The target is HxsD, a His-Xaa-Ser system protein from Rhizobium, or possibly one domain of it: MNKTTETEIRFDHSFLIQSLVMPLAAGTYRLTVDEERIEELSFAAYRILAAHLEIPSIETPSLKRQHLQVTRAEIDAALLKDQQAARSPAGEDHPSRERSSS

The starting binder is a 121-residue nanobody: QVQLVESGGGLVQAGGSLRLSCAASGYTDGILDMGWFRQAPGKEREGVAAMGILIGIALYADSVKGRFTISRDKGKNTVYLQMDSLKPEDTATYYCAALYVDRDGEEQEQWGQGTQVTVSS

The site spans two helical patches of the target, one carrying F43, Y46 and R47 and the other R72, D76, L79 and L80. Beside them lie strand residues T5, T7, I9, L31 and V33, and loop residues including E35, L41, S42 and L49. Numbering runs sequentially along each chain rather than by an antibody scheme.

All structures and effects on binding here are computed, and none has been tested experimentally. Each step mutates the parent, meaning the best design up to that point, and is compared with it. Mutations are always in the binder.

## Step 1: A50L and L59F

Both positions are in CDR2. A50 only grazes target L41, F43 and Y46, while L59 rests on target E35, L41, Y46 and L49. Predicted affinity is higher with the pair, which becomes the parent. L50 now packs against target S42, F43 and Y46, and F59 trades target L41 for V33. The larger nonpolar side chains probably fill space around the target's aromatic rings, though their separate contributions are unknown.

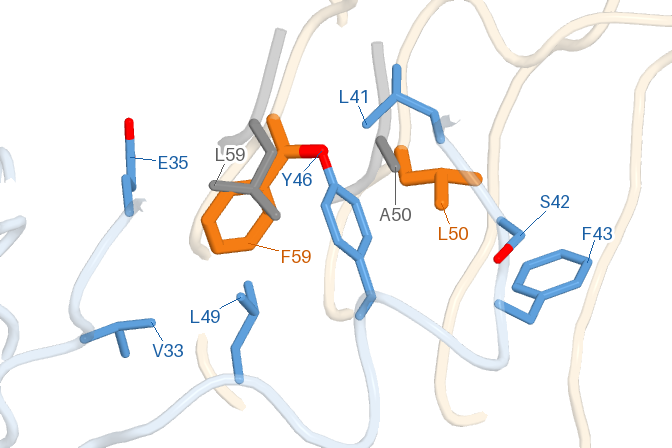
A50L and L59F near target V33, F43, Y46 and L49, with old side chains in gray, new ones in orange and target residues in blue. Dashes in these pictures mark polar contacts in a single prediction; some don't hold up in repeat predictions, and the text doesn't count them.

## Step 2: L50A and E109K

L50 lies against target S42, F43 and Y46, and E109 in CDR3 against target F43. The result is a large predicted loss. A50 keeps only target F43, K109 hardly reaches that ring, and binder L99 loses target R47. Thinner packing may be responsible, as may a new positive charge in the neighborhood of that arginine.

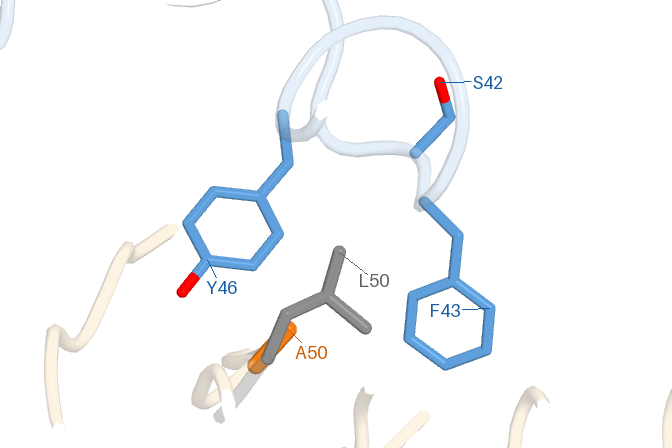
L50A beside target S42, F43 and Y46.

## Step 3: L32V, D33Y, L50I and L54K

In CDR1, L32 touches target D76 and L80, and D33 touches target F43 and forms a salt bridge with R72. In CDR2, L50 covers target S42, F43 and Y46, and L54 covers D76, L79 and L80. The variant ranks far lower and cannot be placed reliably on the target. Losing a salt bridge and putting a charge against leucines are both plausible costs.

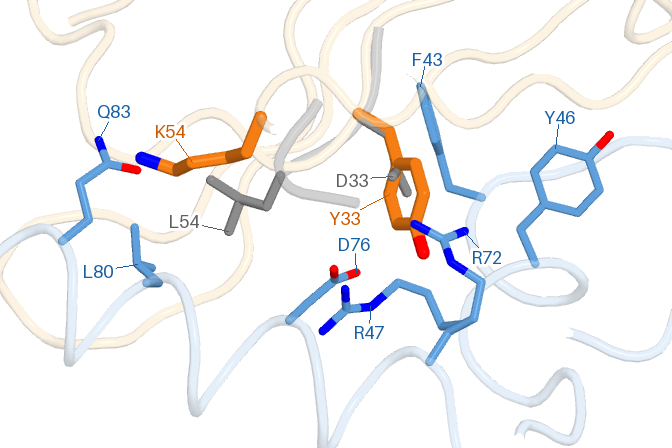
D33Y and L54K overlaid on the parent's pose, near target F43, R72, D76 and L80.

## Step 4: D29S and L99G

D29 in CDR1 pairs with target R87, and L99 in CDR3 packs against target F43 and R47. These mutations are expected to hurt badly, and no dependable binding mode emerges. Glycine removes a nonpolar side chain and may loosen CDR3, while serine gives up the charge pair.

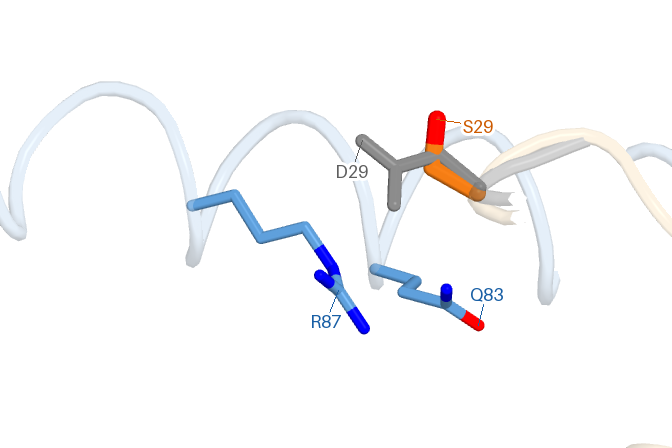
D29S overlaid on the parent's pose, near target Q83 and R87.

## Step 5: L54Q and I55W

L54 sits on the target helix at D76, L79 and L80, and its CDR2 neighbor I55 meets target L31 and R72. Predicted affinity is much lower, with the geometry of the complex left uncertain. Glutamine may be too polar for the leucine patch, or tryptophan too bulky for the space next to it.

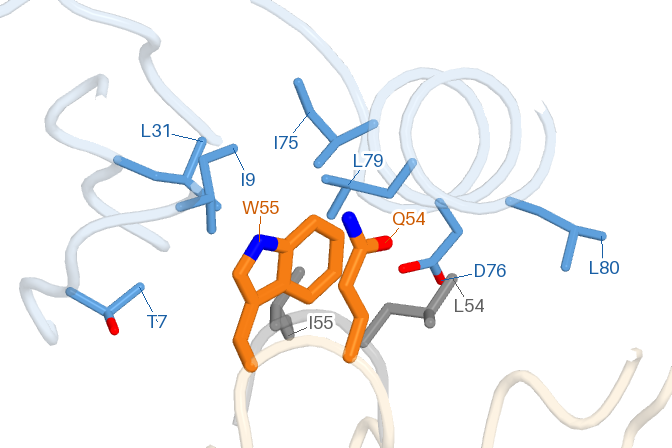
L54Q and I55W overlaid on the parent's pose, near target I9, L31, L79 and L80.

## Step 6: G52Y and L54M

G52 in CDR2 just brushes target R72, and L54 contacts target D76, L79 and L80. This pair ranks lower. Y52 reaches target I48 and R72, while M54 keeps both leucines but leaves D76. Binder L50 also loses target S42, and binder V101 loses L80. The added ring apparently fails to make up for looser packing elsewhere.

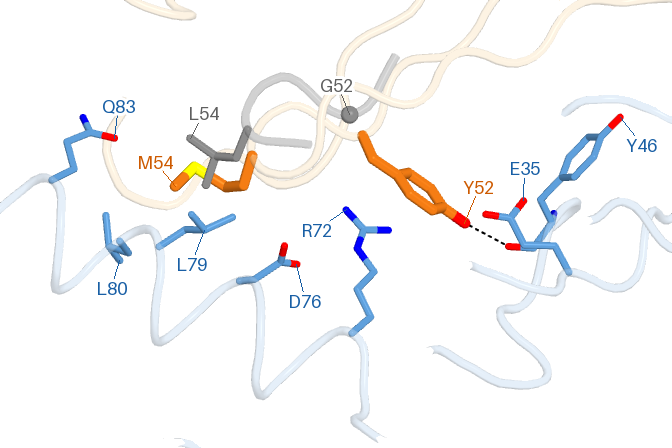
G52Y and L54M near target Y46, R72, D76, L79 and L80.

## Step 7: G30Y, L54K, A97L and L99F

G30 in CDR1 is at the edge of target L80, and L54 lies across target D76, L79 and L80. In CDR3, A97 and L99 both touch target F43, with L99 also on R47. The predicted loss is large, and the model settles on no trustworthy pose. Crowding around target F43 could explain it, as could the lysine facing a leucine patch.

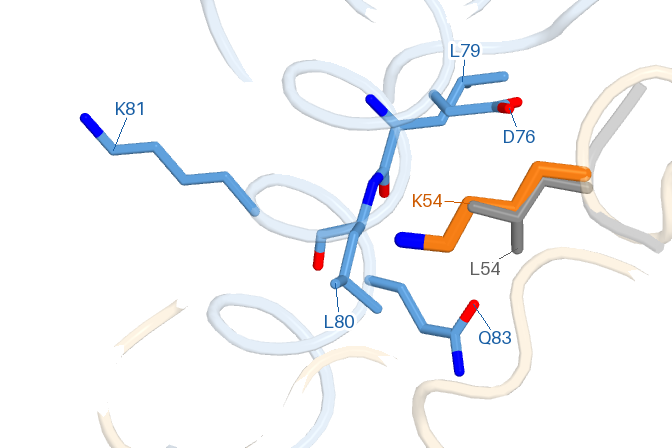
L54K overlaid on the parent's pose, near target D76, L79 and L80.

## Step 8: A97I and E107W

Within CDR3, A97 touches target F43 and E107 forms a salt bridge with target R47. Predicted affinity is lower. W107 lies against the arginine without complementing its charge, and I97 makes no consistent contact. Binder F37, L50 and F59 lose target F43, S42 and L49 respectively, suggesting that the extra bulk disturbs the wider fit.

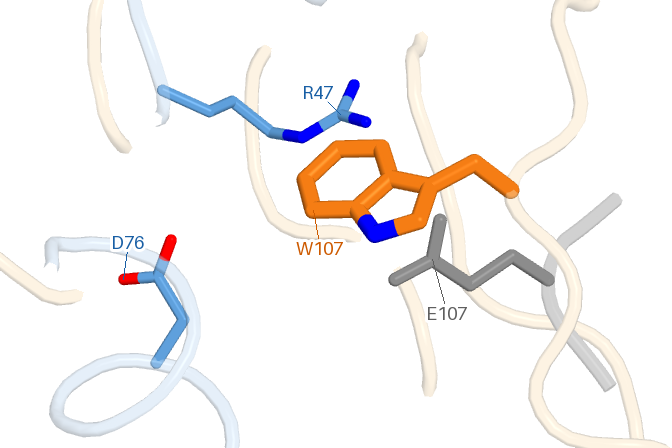
E107W near target R47 and D76.

## Step 9: G52Q, I55D, I57K and L99M

G52 skims target R72, I55 meets target L31 and R72, and I57, also in CDR2, lies on target T5, T7 and V33. L99 contacts target F43 and R47. The combination ranks far lower and yields no reliable complex. Placing charges against the largely nonpolar strand surface is a likely cost.

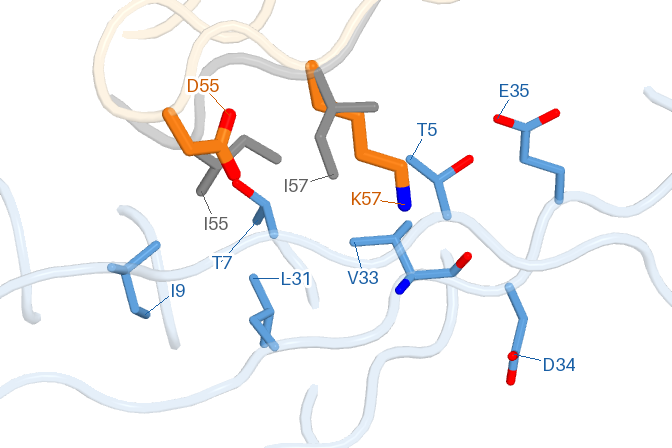
I55D and I57K overlaid on the parent's pose, near target T5, T7, L31 and V33.

## Step 10: D33I and L54W

D33 touches target F43 and pairs with R72, close to the like-charged D76. L54 packs on target D76, L79 and L80. The change is expected to hurt severely, and the binder's placement is unresolved. Tryptophan may overfill the leucine's place, and isoleucine cannot keep the salt bridge, but neither effect is isolated.

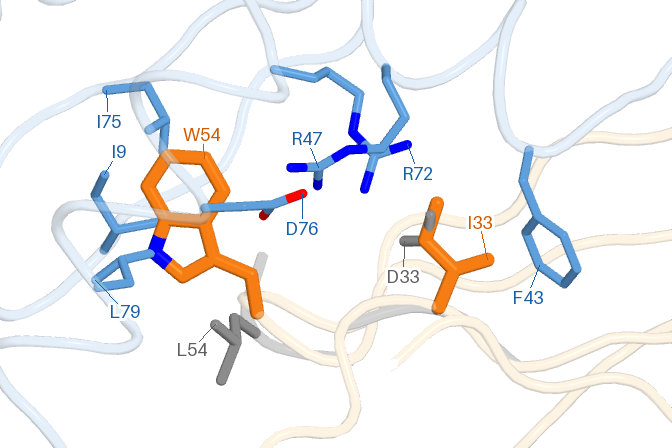
D33I and L54W overlaid on the parent's pose, near target F43, R72, D76 and L79.

## Step 11: L50Y and V101Y

L50 contacts target S42, F43 and Y46, and V101 in CDR3 contacts target L80. The two tyrosines bring a predicted loss. Y50 keeps the target's aromatic residues but loses S42, and Y101 scarcely meets L80. The flat rings seem to fit these spots less closely than the aliphatic side chains.

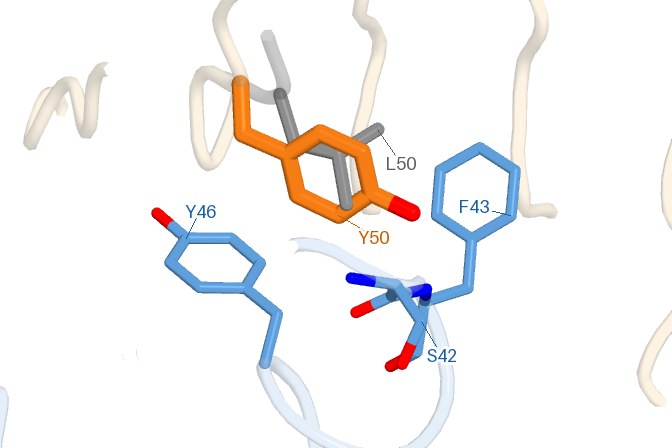
L50Y beside target S42, F43 and Y46.

## Step 12: L54K and E107D

L54 rests on target D76, L79 and L80, and E107 pairs with target R47. Predicted affinity is far lower, again without a credible pose. The shorter aspartate may struggle to reach the arginine. Every variant carrying L54K has failed to dock convincingly, which casts suspicion on the lysine, although it never appears alone.

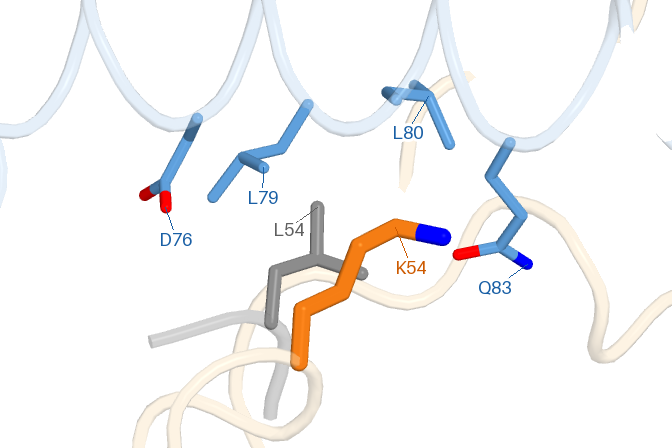
L54K overlaid on the parent's pose, near target D76, L79, L80 and Q83.

## Step 13: D29Y, D33V, G52W and I55L

D29 and D33 form salt bridges with target R87 and R72 respectively, and D33 also touches F43. G52 barely reaches target R72, and I55 meets target L31 and R72. The set ranks higher and becomes the parent.

W52 spreads across target V33, Y46, L49, R72, I75 and D76, with hydrogen bonds to Y46 and D76. Binder V33 packs on target F43 and Y46, L55 moves to target I9, and Y29 grazes target L80 and Q84. Binder E107 picks up a salt bridge to target R72 and binder W111 reaches F43, while binder L50 loses its packing. The tryptophan, filling space that glycine left empty, is the likeliest source of the predicted gain, though it is not tested alone.

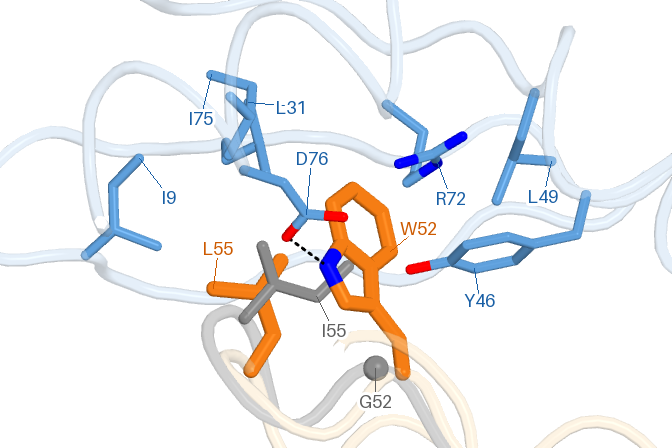
G52W and I55L among target I9, L31, Y46, R72, I75 and D76.

## Step 14: V33A and I57L

Binder V33 touches target F43 and Y46, and I57 now touches only target T5. These mutations are expected to help, and both carry forward. A33 keeps target Y46, and L57 reaches target T5 and T7. Binder L50 regains target F43 and Y46, and the backbone of binder L32 hydrogen-bonds to Y46. The smaller residue at 33 may let its neighbors settle closer.

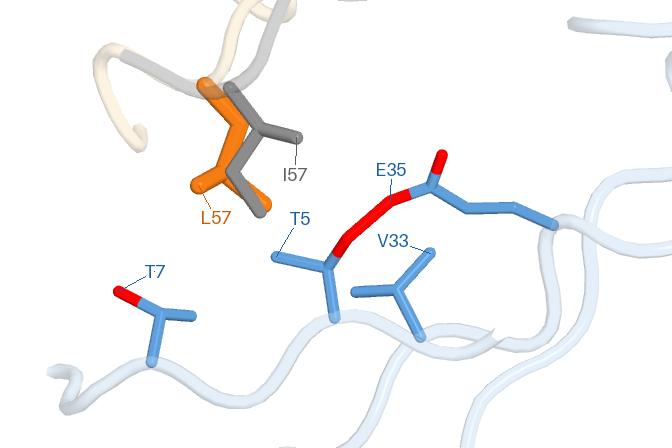
I57L near target T5, T7, V33 and E35.

## Step 15: A33D and L55I

A33 touches target Y46, and L55 touches target I9 and L79. Both mutations restore starting residues. Predicted affinity is higher, making this the new parent. D33 recovers target F43 and the salt bridge to R72, and I55 stays on target I9. Binder L32 switches its backbone hydrogen bond to target R72, and Y29 settles onto target L80 and Q84, although W52 loses target V33 and Y46. Better pairing of the arginine plausibly outweighs that loss.

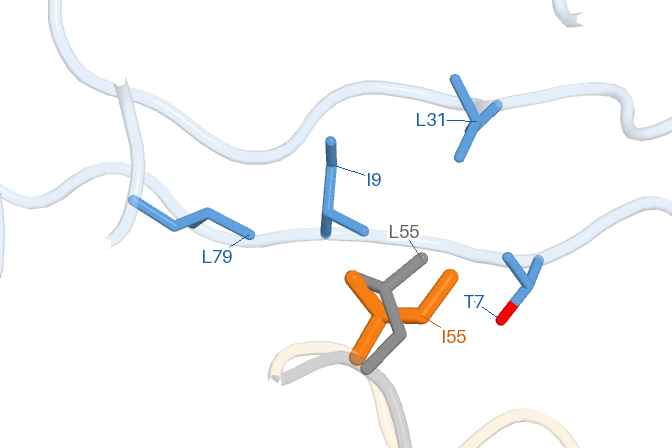
L55I near target T7, I9, L31 and L79.

## Step 16: Y29I, G30S, D33R and F59N

Y29 lies on target L80 and Q84, with G30 just reaching L80. D33 contacts target F43 and R72, and F59 covers target V33, E35, Y46 and L49. The outcome is a large predicted loss, and the binder shifts.

R33 pairs with target E35 and hydrogen-bonds to Y46, but sits near the like-charged R72. N59 hydrogen-bonds to target K3 and E35, S30 touches target L80, and I29 has no stable partner. Binder L32 loses its bond to target R72. The new polar contacts probably cannot offset the repulsion and lost aromatic packing.

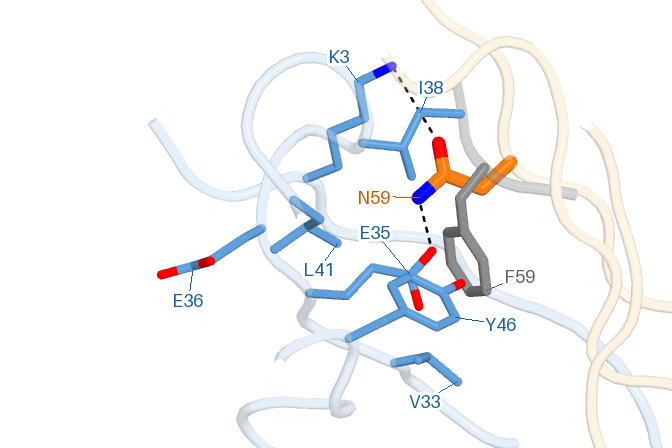
F59N near target K3, V33, E35, I38 and Y46.

## Step 17: L32W and F59N

L32 packs on target D76 and bonds to R72 through its backbone, while F59 covers target V33, E35, Y46 and L49. The variant ranks far lower, and its pose moves. W32 preserves the leucine's interactions. N59 hydrogen-bonds to target E35 and Y46 but gives up V33 and L49, and binder Y29 and L54 lose target Q84 and L80 respectively. Both variants with F59N shift, suggesting that the phenyl ring helps seat the binder.

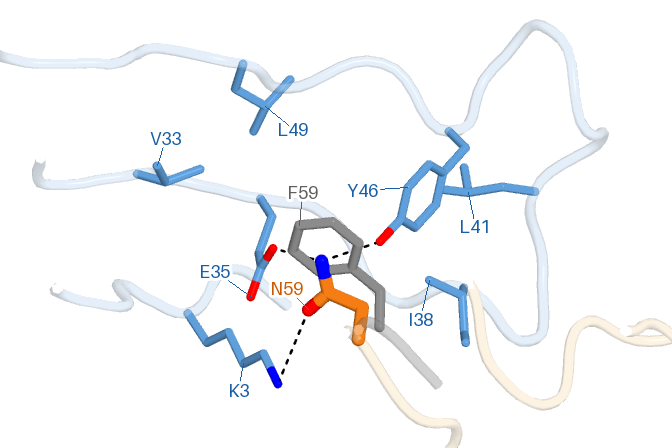
F59N near target V33, E35, Y46 and L49.

## Step 18: W52D and F59W

W52 packs against target L31, R72 and I75 and hydrogen-bonds to D76. F59 contacts target V33, E35, Y46 and L49. Predicted affinity is much lower. D52 forms a salt bridge with target R72 but abandons the nonpolar contacts, and both it and binder D33 lie near target D76. W59 exchanges target V33 for R72, and binder L32 loses its hold on the helix. Lost packing and clustered negative charge are the probable costs.

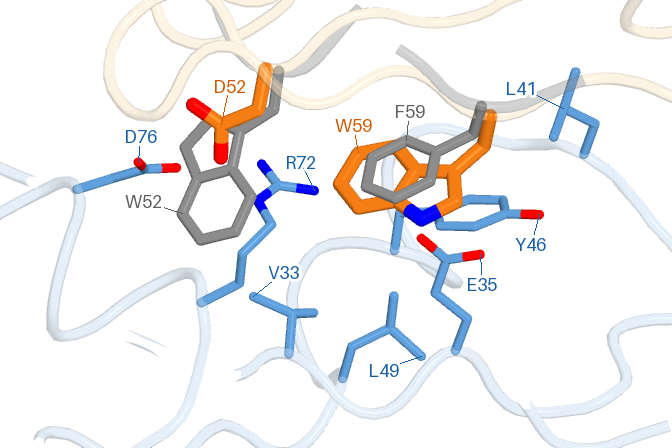
W52D and F59W near target V33, Y46, L49, R72 and D76.

## What the target wants

The best design comes from step 15. It carries D29Y, A50L, G52W, I57L and L59F, ranks far higher than the start and has a confidently modeled interface.

Its sequence is: QVQLVESGGGLVQAGGSLRLSCAASGYTYGILDMGWFRQAPGKEREGVALMWILIGLAFYADSVKGRFTISRDKGKNTVYLQMDSLKPEDTATYYCAALYVDRDGEEQEQWGQGTQVTVSS

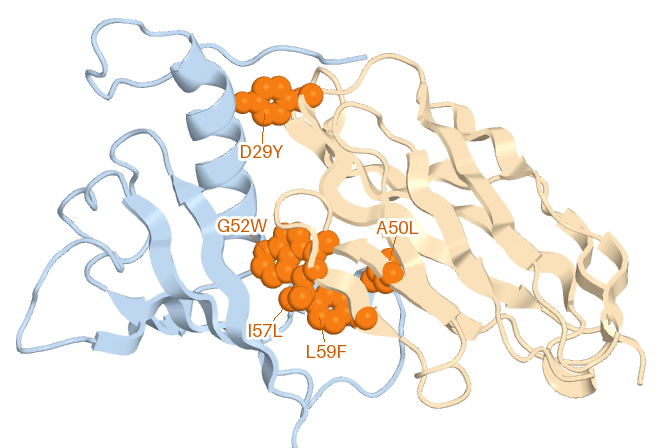
The whole final complex, with the target in pale blue, the binder in pale orange and side chains that differ from the start as orange spheres.

The predictions favor a mostly nonpolar CDR2, though mutations always came in groups, so individual preferences are inferred. Binder W52 supplies a large ring against target L31, R72 and I75 and a hydrogen bond to D76. F59 covers target V33, Y46 and L49, and L50 fits against F43 and Y46. Medium aliphatic side chains suit position 54 on target L79 and L80, and positions 55 and 57 on the strands. Framework F37 and CDR3 residues A97, L99 and E109 surround target F43, while Y29 rests on target L80 and Q84.

Acidic residues are favored opposite the target's arginines, with binder E107 at R47 and D33 at R72, although valine and alanine at 33 also appear in improved designs. The predictions argue against charges at binder positions 52, 54, 55 and 57, arginine at 33, asparagine at 59 and extra bulk at 54 or 97. New hydrogen bonds and salt bridges are not expected to compensate for giving up the aromatic packing at 52 and 59.